# Reshaping a minibinder for caffeoyl-CoA O-methyltransferase

Target, caffeoyl-CoA O-methyltransferase from Mesangiospermae (possibly a single domain): MQITAIDMNRDTYEIGLPIIQKAGVEHKINFIQSSALSALDELLEDDANRESFDFAFVDADKVNYQKYHERLLQLVKVGGIIVYDNTLWFGTVAMPEEFVKESQKRNRLHIIELNKFLANDDRVQISQVPLGDGITICRQL

Starting minibinder, 81 residues: SSSEIIREALETLRDLGLGDKAPTYEELTSLASMFSEDDARIIFIHSSDDDDDDDDKKLSAIAWAALIVIVIAAIRESSEQ

Co-folded model of the target and the binder:
Amino acid sequence: MQITAIDMNRDTYEIGLPIIQKAGVEHKINFIQSSALSALDELLEDDANRESFDFAFVDADKVNYQKYHERLLQLVKVGGIIVYDNTLWFGTVAMPEEFVKESQKRNRLHIIELNKFLANDDRVQISQVPLGDGITICRQL
Amino acid sequence: SSSEIIREALETLRDLGLGDKAPTYEELTSLASMFSEDDARIIFIHSSDDDDDDDDKKLSAIAWAALIVIVIAAIRESSEQ
């Protein structure tokens, strides 16, 4: 089992590292300090990585979720799973815009566009689950 | 044991206020049965908001680490059965 963990901020990984070390699983994790787009593009340069990943979990900058999706579809195998966190965006995607806080409006638009894109993407079968701020589960076809 | 690791990590998420939204032990083990410990390959992508204060950044980092541990331990538990 191999975990590729991608974050531009190593301090985030180091804050959580004691939990990982207590569980005795640090050796299973390959941490990459990089933008996700750069890291995913680098993974795609090696043909052995294509359609070889079983599972991906995304909890990152909402503006880039569709770009991550296009890359993850090439990395995750048929029958594999891609999960996007925060796709209900504090419940705002289901309410009129005038009730949405100003600070939430930009990411709300990105999530609405992602939700429309995923619903029409014949390459995946989707399910949405109201865990946290909403989770979209994509099974690659 | 892997089940003790899973329960501690779920407790961590509950203490962070994510307990109502965390998957159950049964949901984790059911999903994890789809993967093999020997050859499973997994990607986690995370970014924190630049505007978060230090306490919110710590909360997000701890939750993310707990989630990674839960996934690893659930796959290990499923492979041992």
């Amino acid at each position: 089992m191999q975990i590729t963990a991608i974050d531009m901020n190593r301090d985030t990984y180091e804050i959580g590292l004691p939990i990982i070390q207590k569980a005795g699983v640090e050796h299973k994790i390959n941490f990459i300090q990089s933008s996700a787009l750069s890291a995913l593009d680098e993974l795609l340069e090696d043909d052995a990585n294509r359609e070889s990943f079983d599972f991906a979990f995304v909890d990152a900058d909402k503006v880039n979720y569709q770009k991550y999706h296009e890359r993850l579809l090439q990395l995750v195998k048929v029958g594999g799973i891609i999960v996007y966190d925060n796709t209900l965006w504090f419940g705002t995607v289901a309410m009129p815009e005038e009730f949405v806080k100003e600070s939430q409006k930009r990411n709300r638009l990105h999530i609405i566009e992602l939700n429309k894109f995923l619903a029409n993407d014949d390459r995946v079968q989707i399910s949405q689950v109201p865990l946290g701020d909403g989770i979209t589960i994509c099974r690659q076809l | 044991s892997s089940s003790e690791i899973i329960r501690e990590a779920l407790e961590t998420l509950r203490d962070l206020g994510l307990g109502d939204k965390a998957p159950t032990y049964e949901e984790l083990t059911s999903l994890a049965s789809m993967f093999s410990e020997d050859d499973a390959r997994i990607i986690f992508i995370h970014s924190s908001d630049d505007d978060d204060d230090d306490d919110d950044k710590k909360l997000s980092a701890i939750a993310w680490a707990a989630l990674i541990v839960i996934v690893i331990a659930a796959i290990r538990e499923s492979s041992e059965q």

At the site, the binder's only strand, Arg41 to Ser47, paired with two target segments, Gln2 to Ile6 and Asp54 to Asp59. Binder helix 3 lay along a hydrophobic surface including target Ile19, Ile20 and Ile29, with Lys28 at its edge. Helix 2 reached target Ile81 and Gly132.

All structures and outcomes here were computed, so each verdict reflects a predicted interface rather than a measured affinity. Each design was made from and compared with the current lead, the best design up to that point.

## 1. p.Met34Asp + p.Ser48Asn

With p.Met34Asp + p.Ser48Asn, predicted binding was about the same. In helix 2, Met34 had rested against target Ile81, whereas aspartate only grazed target Arg139. Loop position 48 still just brushed target Thr12. The starting design remained the current lead.

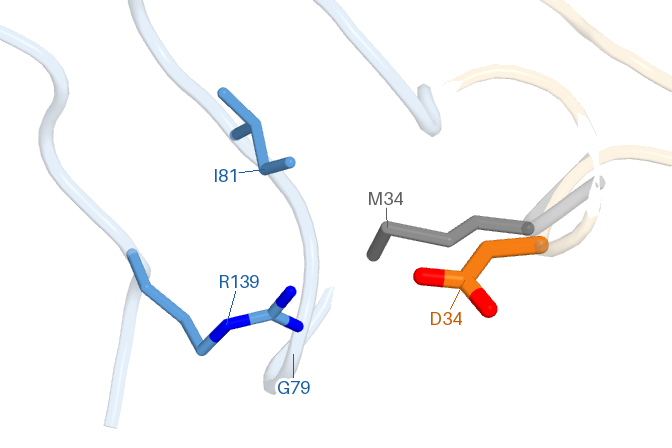
Binder p.Met34Asp is shown near target Gly79, Ile81 and Arg139, with the old side chain gray, the new one orange and target residues blue. Dashes in these pictures mark polar contacts in a single prediction; the text counts only contacts that most of the models share.

## 2. p.Glu37Asp

The mutation p.Glu37Asp was expected neither to help nor to hurt. Although one carbon shorter, this loop residue kept its charge, its salt bridge to target Lys28 and its backbone hydrogen bond to target Met1.

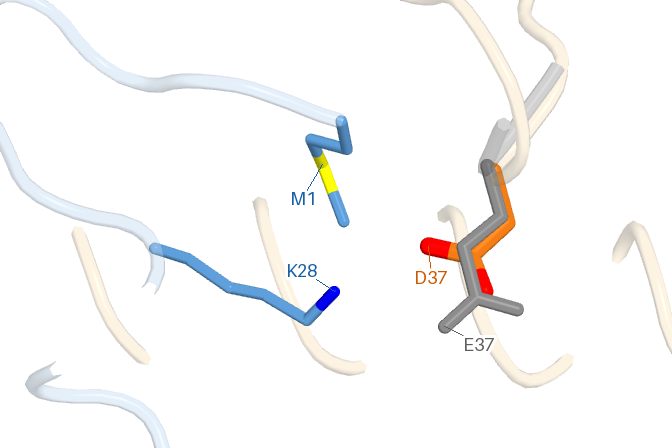
Binder p.Glu37Asp appears beside target Met1 and Lys28.

## 3. p.Phe35Ile + p.Ile45Glu

After p.Phe35Ile + p.Ile45Glu, the modelled interface held steady. Loop residue 35 left target Asp54 but stayed against Phe55. Binder Glu45 preserved the strand pairing and contact with target Ala36 and Val58, exchanging Leu40 for Tyr68. Its methylene groups may have partly replaced isoleucine's hydrocarbon.

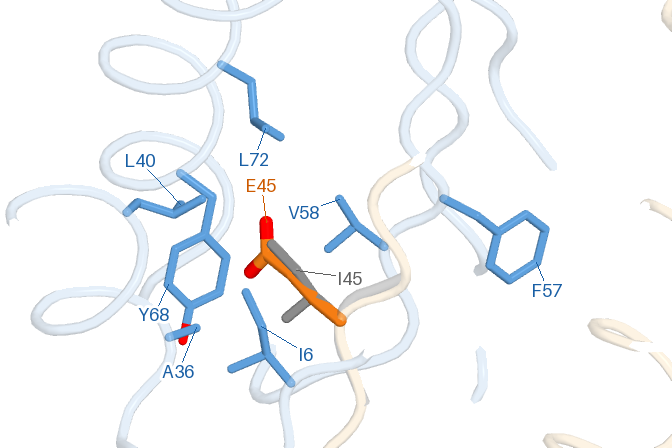
Binder p.Ile45Glu is shown among target Ala36, Leu40, Val58 and Tyr68.

## 4. p.Glu37Gln + p.Ile42Val + p.Phe44Ile

The design carrying p.Glu37Gln + p.Ile42Val + p.Phe44Ile was predicted to bind worse. Neutral Gln37 lost the links to target Lys28 and Met1, while both smaller strand residues kept their partners. The detached loop residue, reduced hydrophobic bulk or both could have been responsible.

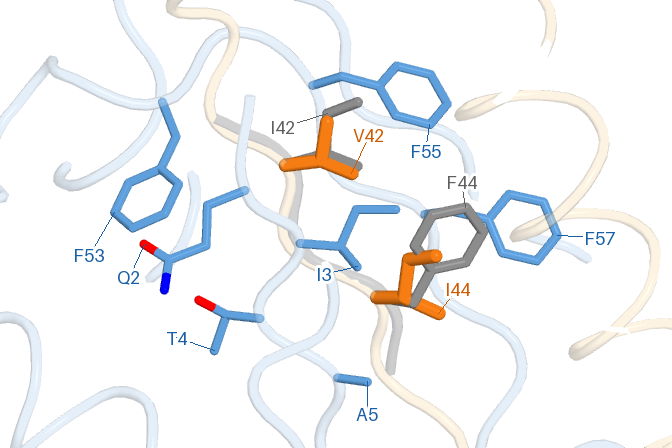
Binder p.Ile42Val + p.Phe44Ile appear with target Ile3, Phe55 and Phe57.

## 5. p.Leu67Phe

Introducing p.Leu67Phe made little difference to predicted binding. Both side chains met target Phe57 from helix 3, and the aromatic ring found no additional partner.

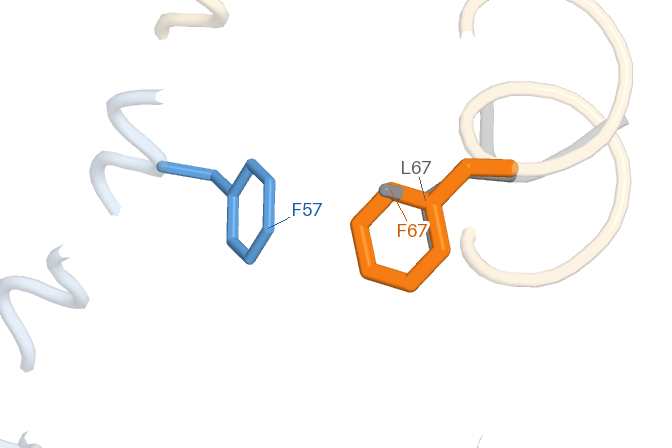
Binder p.Leu67Phe is shown beside target Phe57.

## 6. p.Glu37Ile + p.Asp38Leu + p.Ile62Val

With p.Glu37Ile + p.Asp38Leu + p.Ile62Val, the modelled interface deteriorated. The newly hydrophobic loop residues lost the backbone bonds to target Met1 and the salt bridge to Lys28. In helix 3, the shorter Val62 no longer reached target Ile19. The binder also shifted, leaving individual effects unclear.

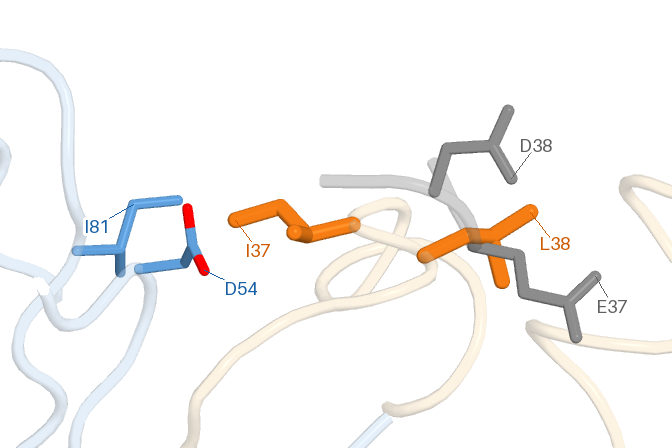
Binder p.Glu37Ile + p.Asp38Leu appear near target Asp54 and Ile81, with the old binder overlaid on the new pose.

## 7. p.Ala66Leu

The mutation p.Ala66Leu was expected to help. Alanine in helix 3 had scarcely reached target Ile19, but leucine settled against it, probably burying more hydrophobic surface. Although binder Lys21 lost contact with target Gly132, this design became the current lead.

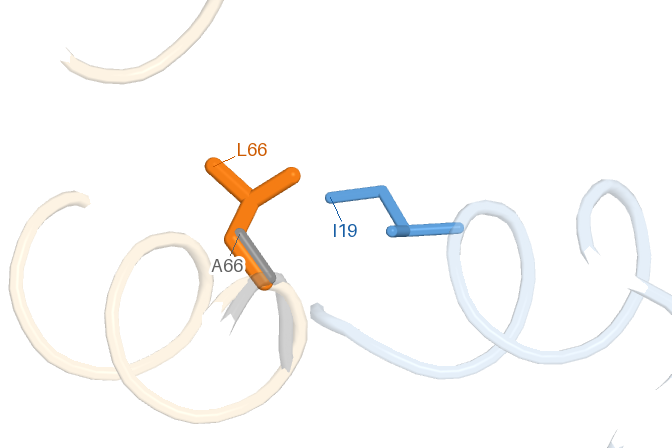
Binder p.Ala66Leu is shown beside target Ile19.

## 8. p.Asp38Leu + p.Arg41Ala + p.Ile62Gly

Adding p.Asp38Leu + p.Arg41Ala + p.Ile62Gly made predicted binding far worse. Ala41 retained the strand's backbone bonds but could not replace arginine's hydrogen bonds to target Gln2, Asn49 and Ser52. Binder Leu38 lost its bond to target Met1, and the binder moved. Glycine at position 62 gave up target Ile19 and may also have loosened helix 3.

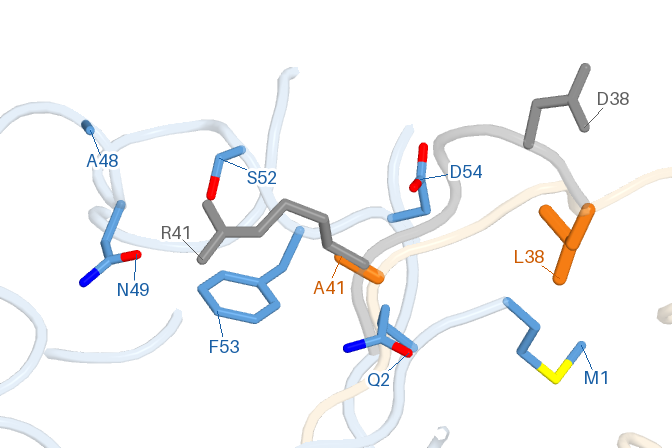
Binder p.Arg41Ala + p.Asp38Leu appear with target Met1, Gln2, Asn49 and Ser52.

## 9. p.Glu27Lys + p.Arg76Glu

The modelled interface improved with p.Glu27Lys + p.Arg76Glu. In helix 3, Arg76 had held a positive charge near target Lys28; glutamate turned that likely repulsion into a salt bridge. In helix 2, Lys27 lay against target Leu131 and Ile137, while binder Leu28 gained target Phe57 and Val83. Either mutation could have contributed, and both joined Leu66 in the current lead.

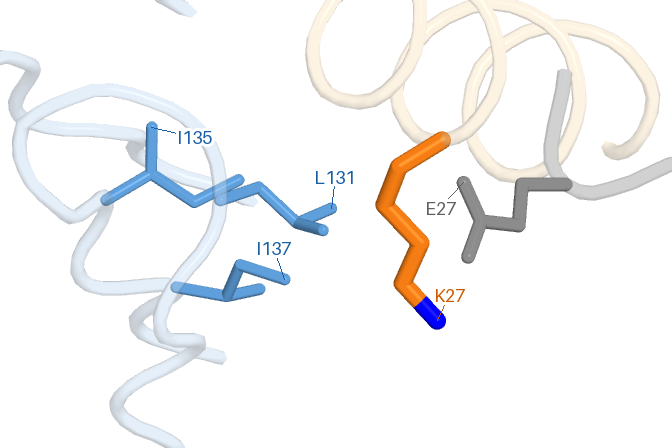
Binder p.Glu27Lys is shown with target Leu131, Ile135 and Ile137.

## 10. p.Ser47Trp

Predicted binding hardly changed with p.Ser47Trp. At the strand's end, tryptophan added contact with target Met8 but sacrificed serine's hydrogen bond to the backbone of target Asp61. Gain and loss may have cancelled, and serine stayed.

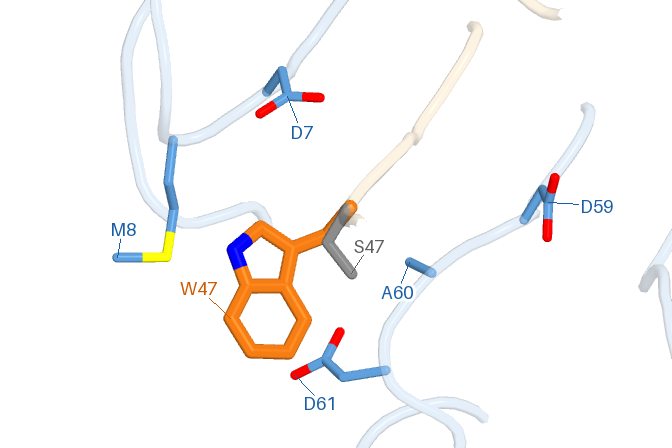
Binder p.Ser47Trp appears among target Met8, Asp59, Ala60 and Asp61.

## 11. p.Phe35Tyr + p.Ile45Lys

Together, p.Phe35Tyr + p.Ile45Lys were expected to hurt. Tyr35 added a hydrogen bond to the backbone of target Asp54, while binder Lys45 traded target Leu40 and Val58 for Ile6 and Ala60. Poorer packing was a plausible cause, though not an isolated one. Simply carrying a charge seemed insufficient, since design 3 had tolerated glutamate here.

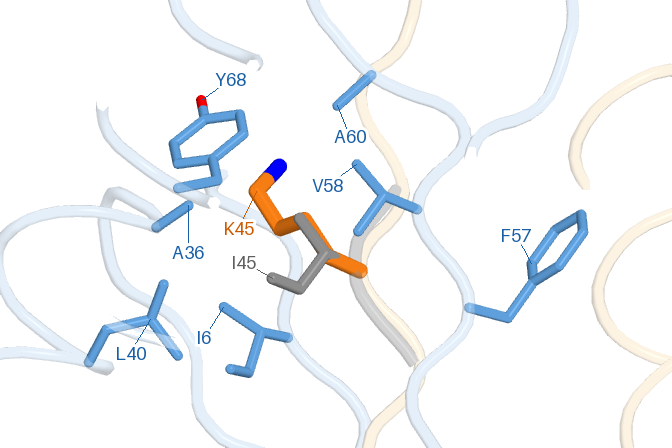
Binder p.Ile45Lys is shown among target Ile6, Ala36, Leu40, Val58 and Ala60.

## 12. p.Trp64Gly + p.Glu76Ile

The modelled interface deteriorated sharply after p.Trp64Gly + p.Glu76Ile. From helix 3, Trp64 had spread its rings across target Ala5, Ile6, Asp7, Thr12, Tyr13 and Phe31, a surface glycine could not cover. Binder Ile76 met target Val25 but forfeited the salt bridge to Lys28, and the binder was displaced. Both losses may have mattered.

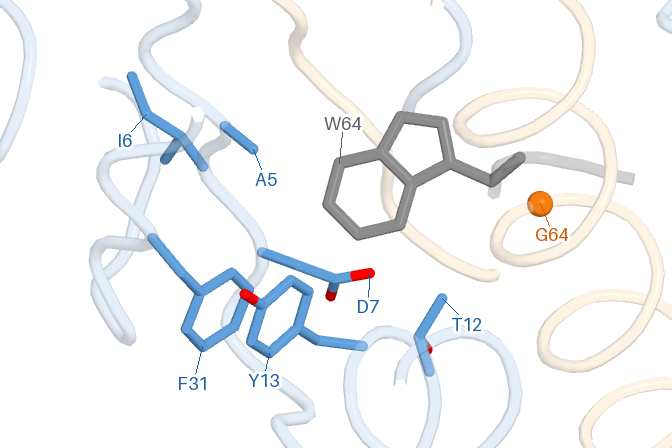
Binder p.Trp64Gly appears with target Ala5, Asp7, Tyr13 and Phe31.

## 13. p.Asp20Gln + p.Leu28Phe + p.Phe35Asn

The combination p.Asp20Gln + p.Leu28Phe + p.Phe35Asn was predicted to bind about as well, and was not retained. Gln20 remained peripheral, while Phe28 extended helix 2's reach to target Asp85 and Ile135. Binder Asn35 left target Asp54 and Phe55 for Ile81 and a hydrogen bond to Arg139. Binder Glu37 lost its links, perhaps offsetting the gains.

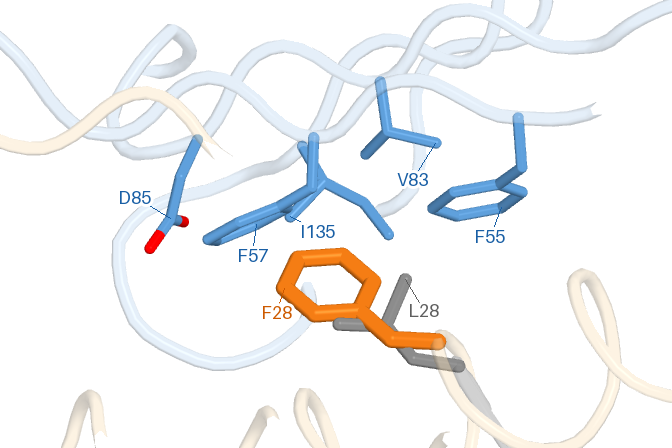
Binder p.Leu28Phe is shown with target Phe57, Val83, Asp85 and Ile135.

## 14. p.Arg41Tyr

On its own, p.Arg41Tyr was expected to hurt. Tyrosine maintained strand pairing and contact with target Phe53, but the side-chain hydrogen bonds to target Gln2, Asn49 and Ser52 disappeared. This polar cluster apparently suited arginine, which can donate several bonds at once.

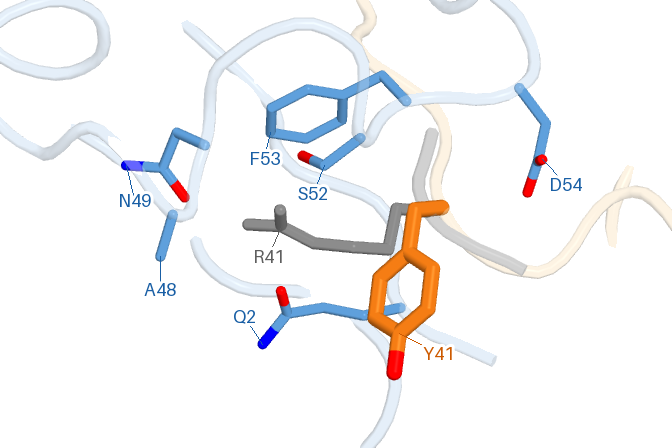
Binder p.Arg41Tyr appears among target Gln2, Asn49, Ser52 and Phe53.

## 15. p.Leu31Met + p.Phe44Ile + p.Ile68Leu

With p.Leu31Met + p.Phe44Ile + p.Ile68Leu, predicted binding stayed level and the current lead stood. Met31 in helix 2 added target Phe55 and Val83, Leu68 in helix 3 added target Ile3, and binder Ile44 kept its partners. These hydrophobic exchanges seemed tolerable, but new contacts brought no net benefit.

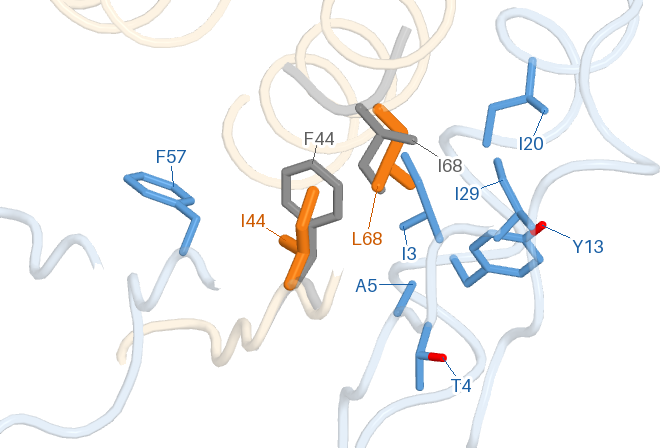
Binder p.Phe44Ile + p.Ile68Leu are shown with target Ile3, Ile29 and Phe57.

## 16. p.Pro23Arg + p.Thr24Glu + p.Asp38Glu

The design with p.Pro23Arg + p.Thr24Glu + p.Asp38Glu was predicted to bind better and became the current lead. In helix 2, Arg23 largely released target Leu131. Binder Glu24 nestled against target Leu131 and Ile135 and hydrogen-bonded to the backbone of Asp133, despite approaching the similarly charged target Asp85. Binder Glu38 kept its bond to target Met1.

The unmutated binder Lys21 gained salt bridges to target Asp59 and Asp85. Removing proline may have let the helix settle differently, but no mutation was tested alone.

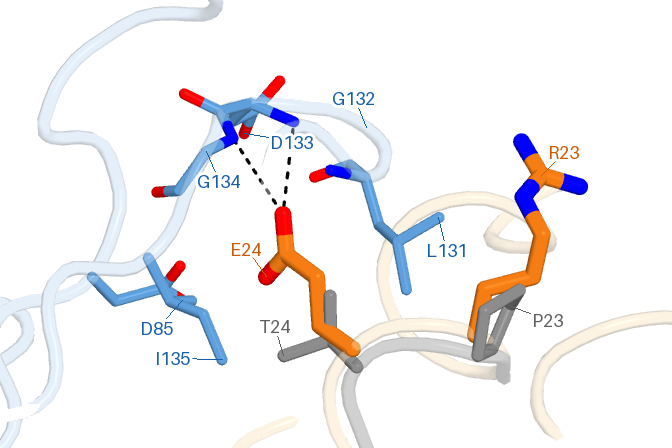
Binder p.Thr24Glu + p.Pro23Arg appear near target Asp85, Leu131, Asp133 and Ile135.

## What the predictions favor

Design 16 was the best overall, predicted to bind far better than the start. It carried p.Pro23Arg + p.Thr24Glu + p.Glu27Lys + p.Asp38Glu + p.Ala66Leu + p.Arg76Glu.

Final sequence: SSSEIIREALETLRDLGLGDKAREYEKLTSLASMFSEEDARIIFIHSSDDDDDDDDKKLSAIAWALLIVIVIAAIEESSEQ

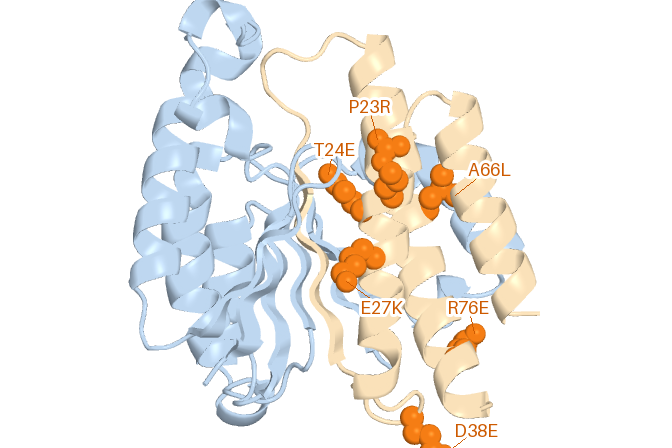
The final complex shows the target in pale blue and the binder in pale orange, with side chains changed from the start as orange spheres.

The predictions favor a binder strand paired on both edges, with hydrophobic residues at 42 to 45 and arginine at 41 for the target's polar cluster. On helix 3, they favor bulky Trp64, aliphatic side chains at 62 and 66 against target Ile19, and an acid at 76 facing target Lys28. On helix 2, they favor Glu24 and Lys27 along target Leu131, with binder Lys21 reaching the target's aspartates, although this evidence came from combined mutations.

They disfavor replacing Arg41. Less certainly, because the changes came in groups, they also disfavor shrinking binder residues 62 or 64, placing lysine at 45, or making the acidic loop at 37 and 38 hydrophobic.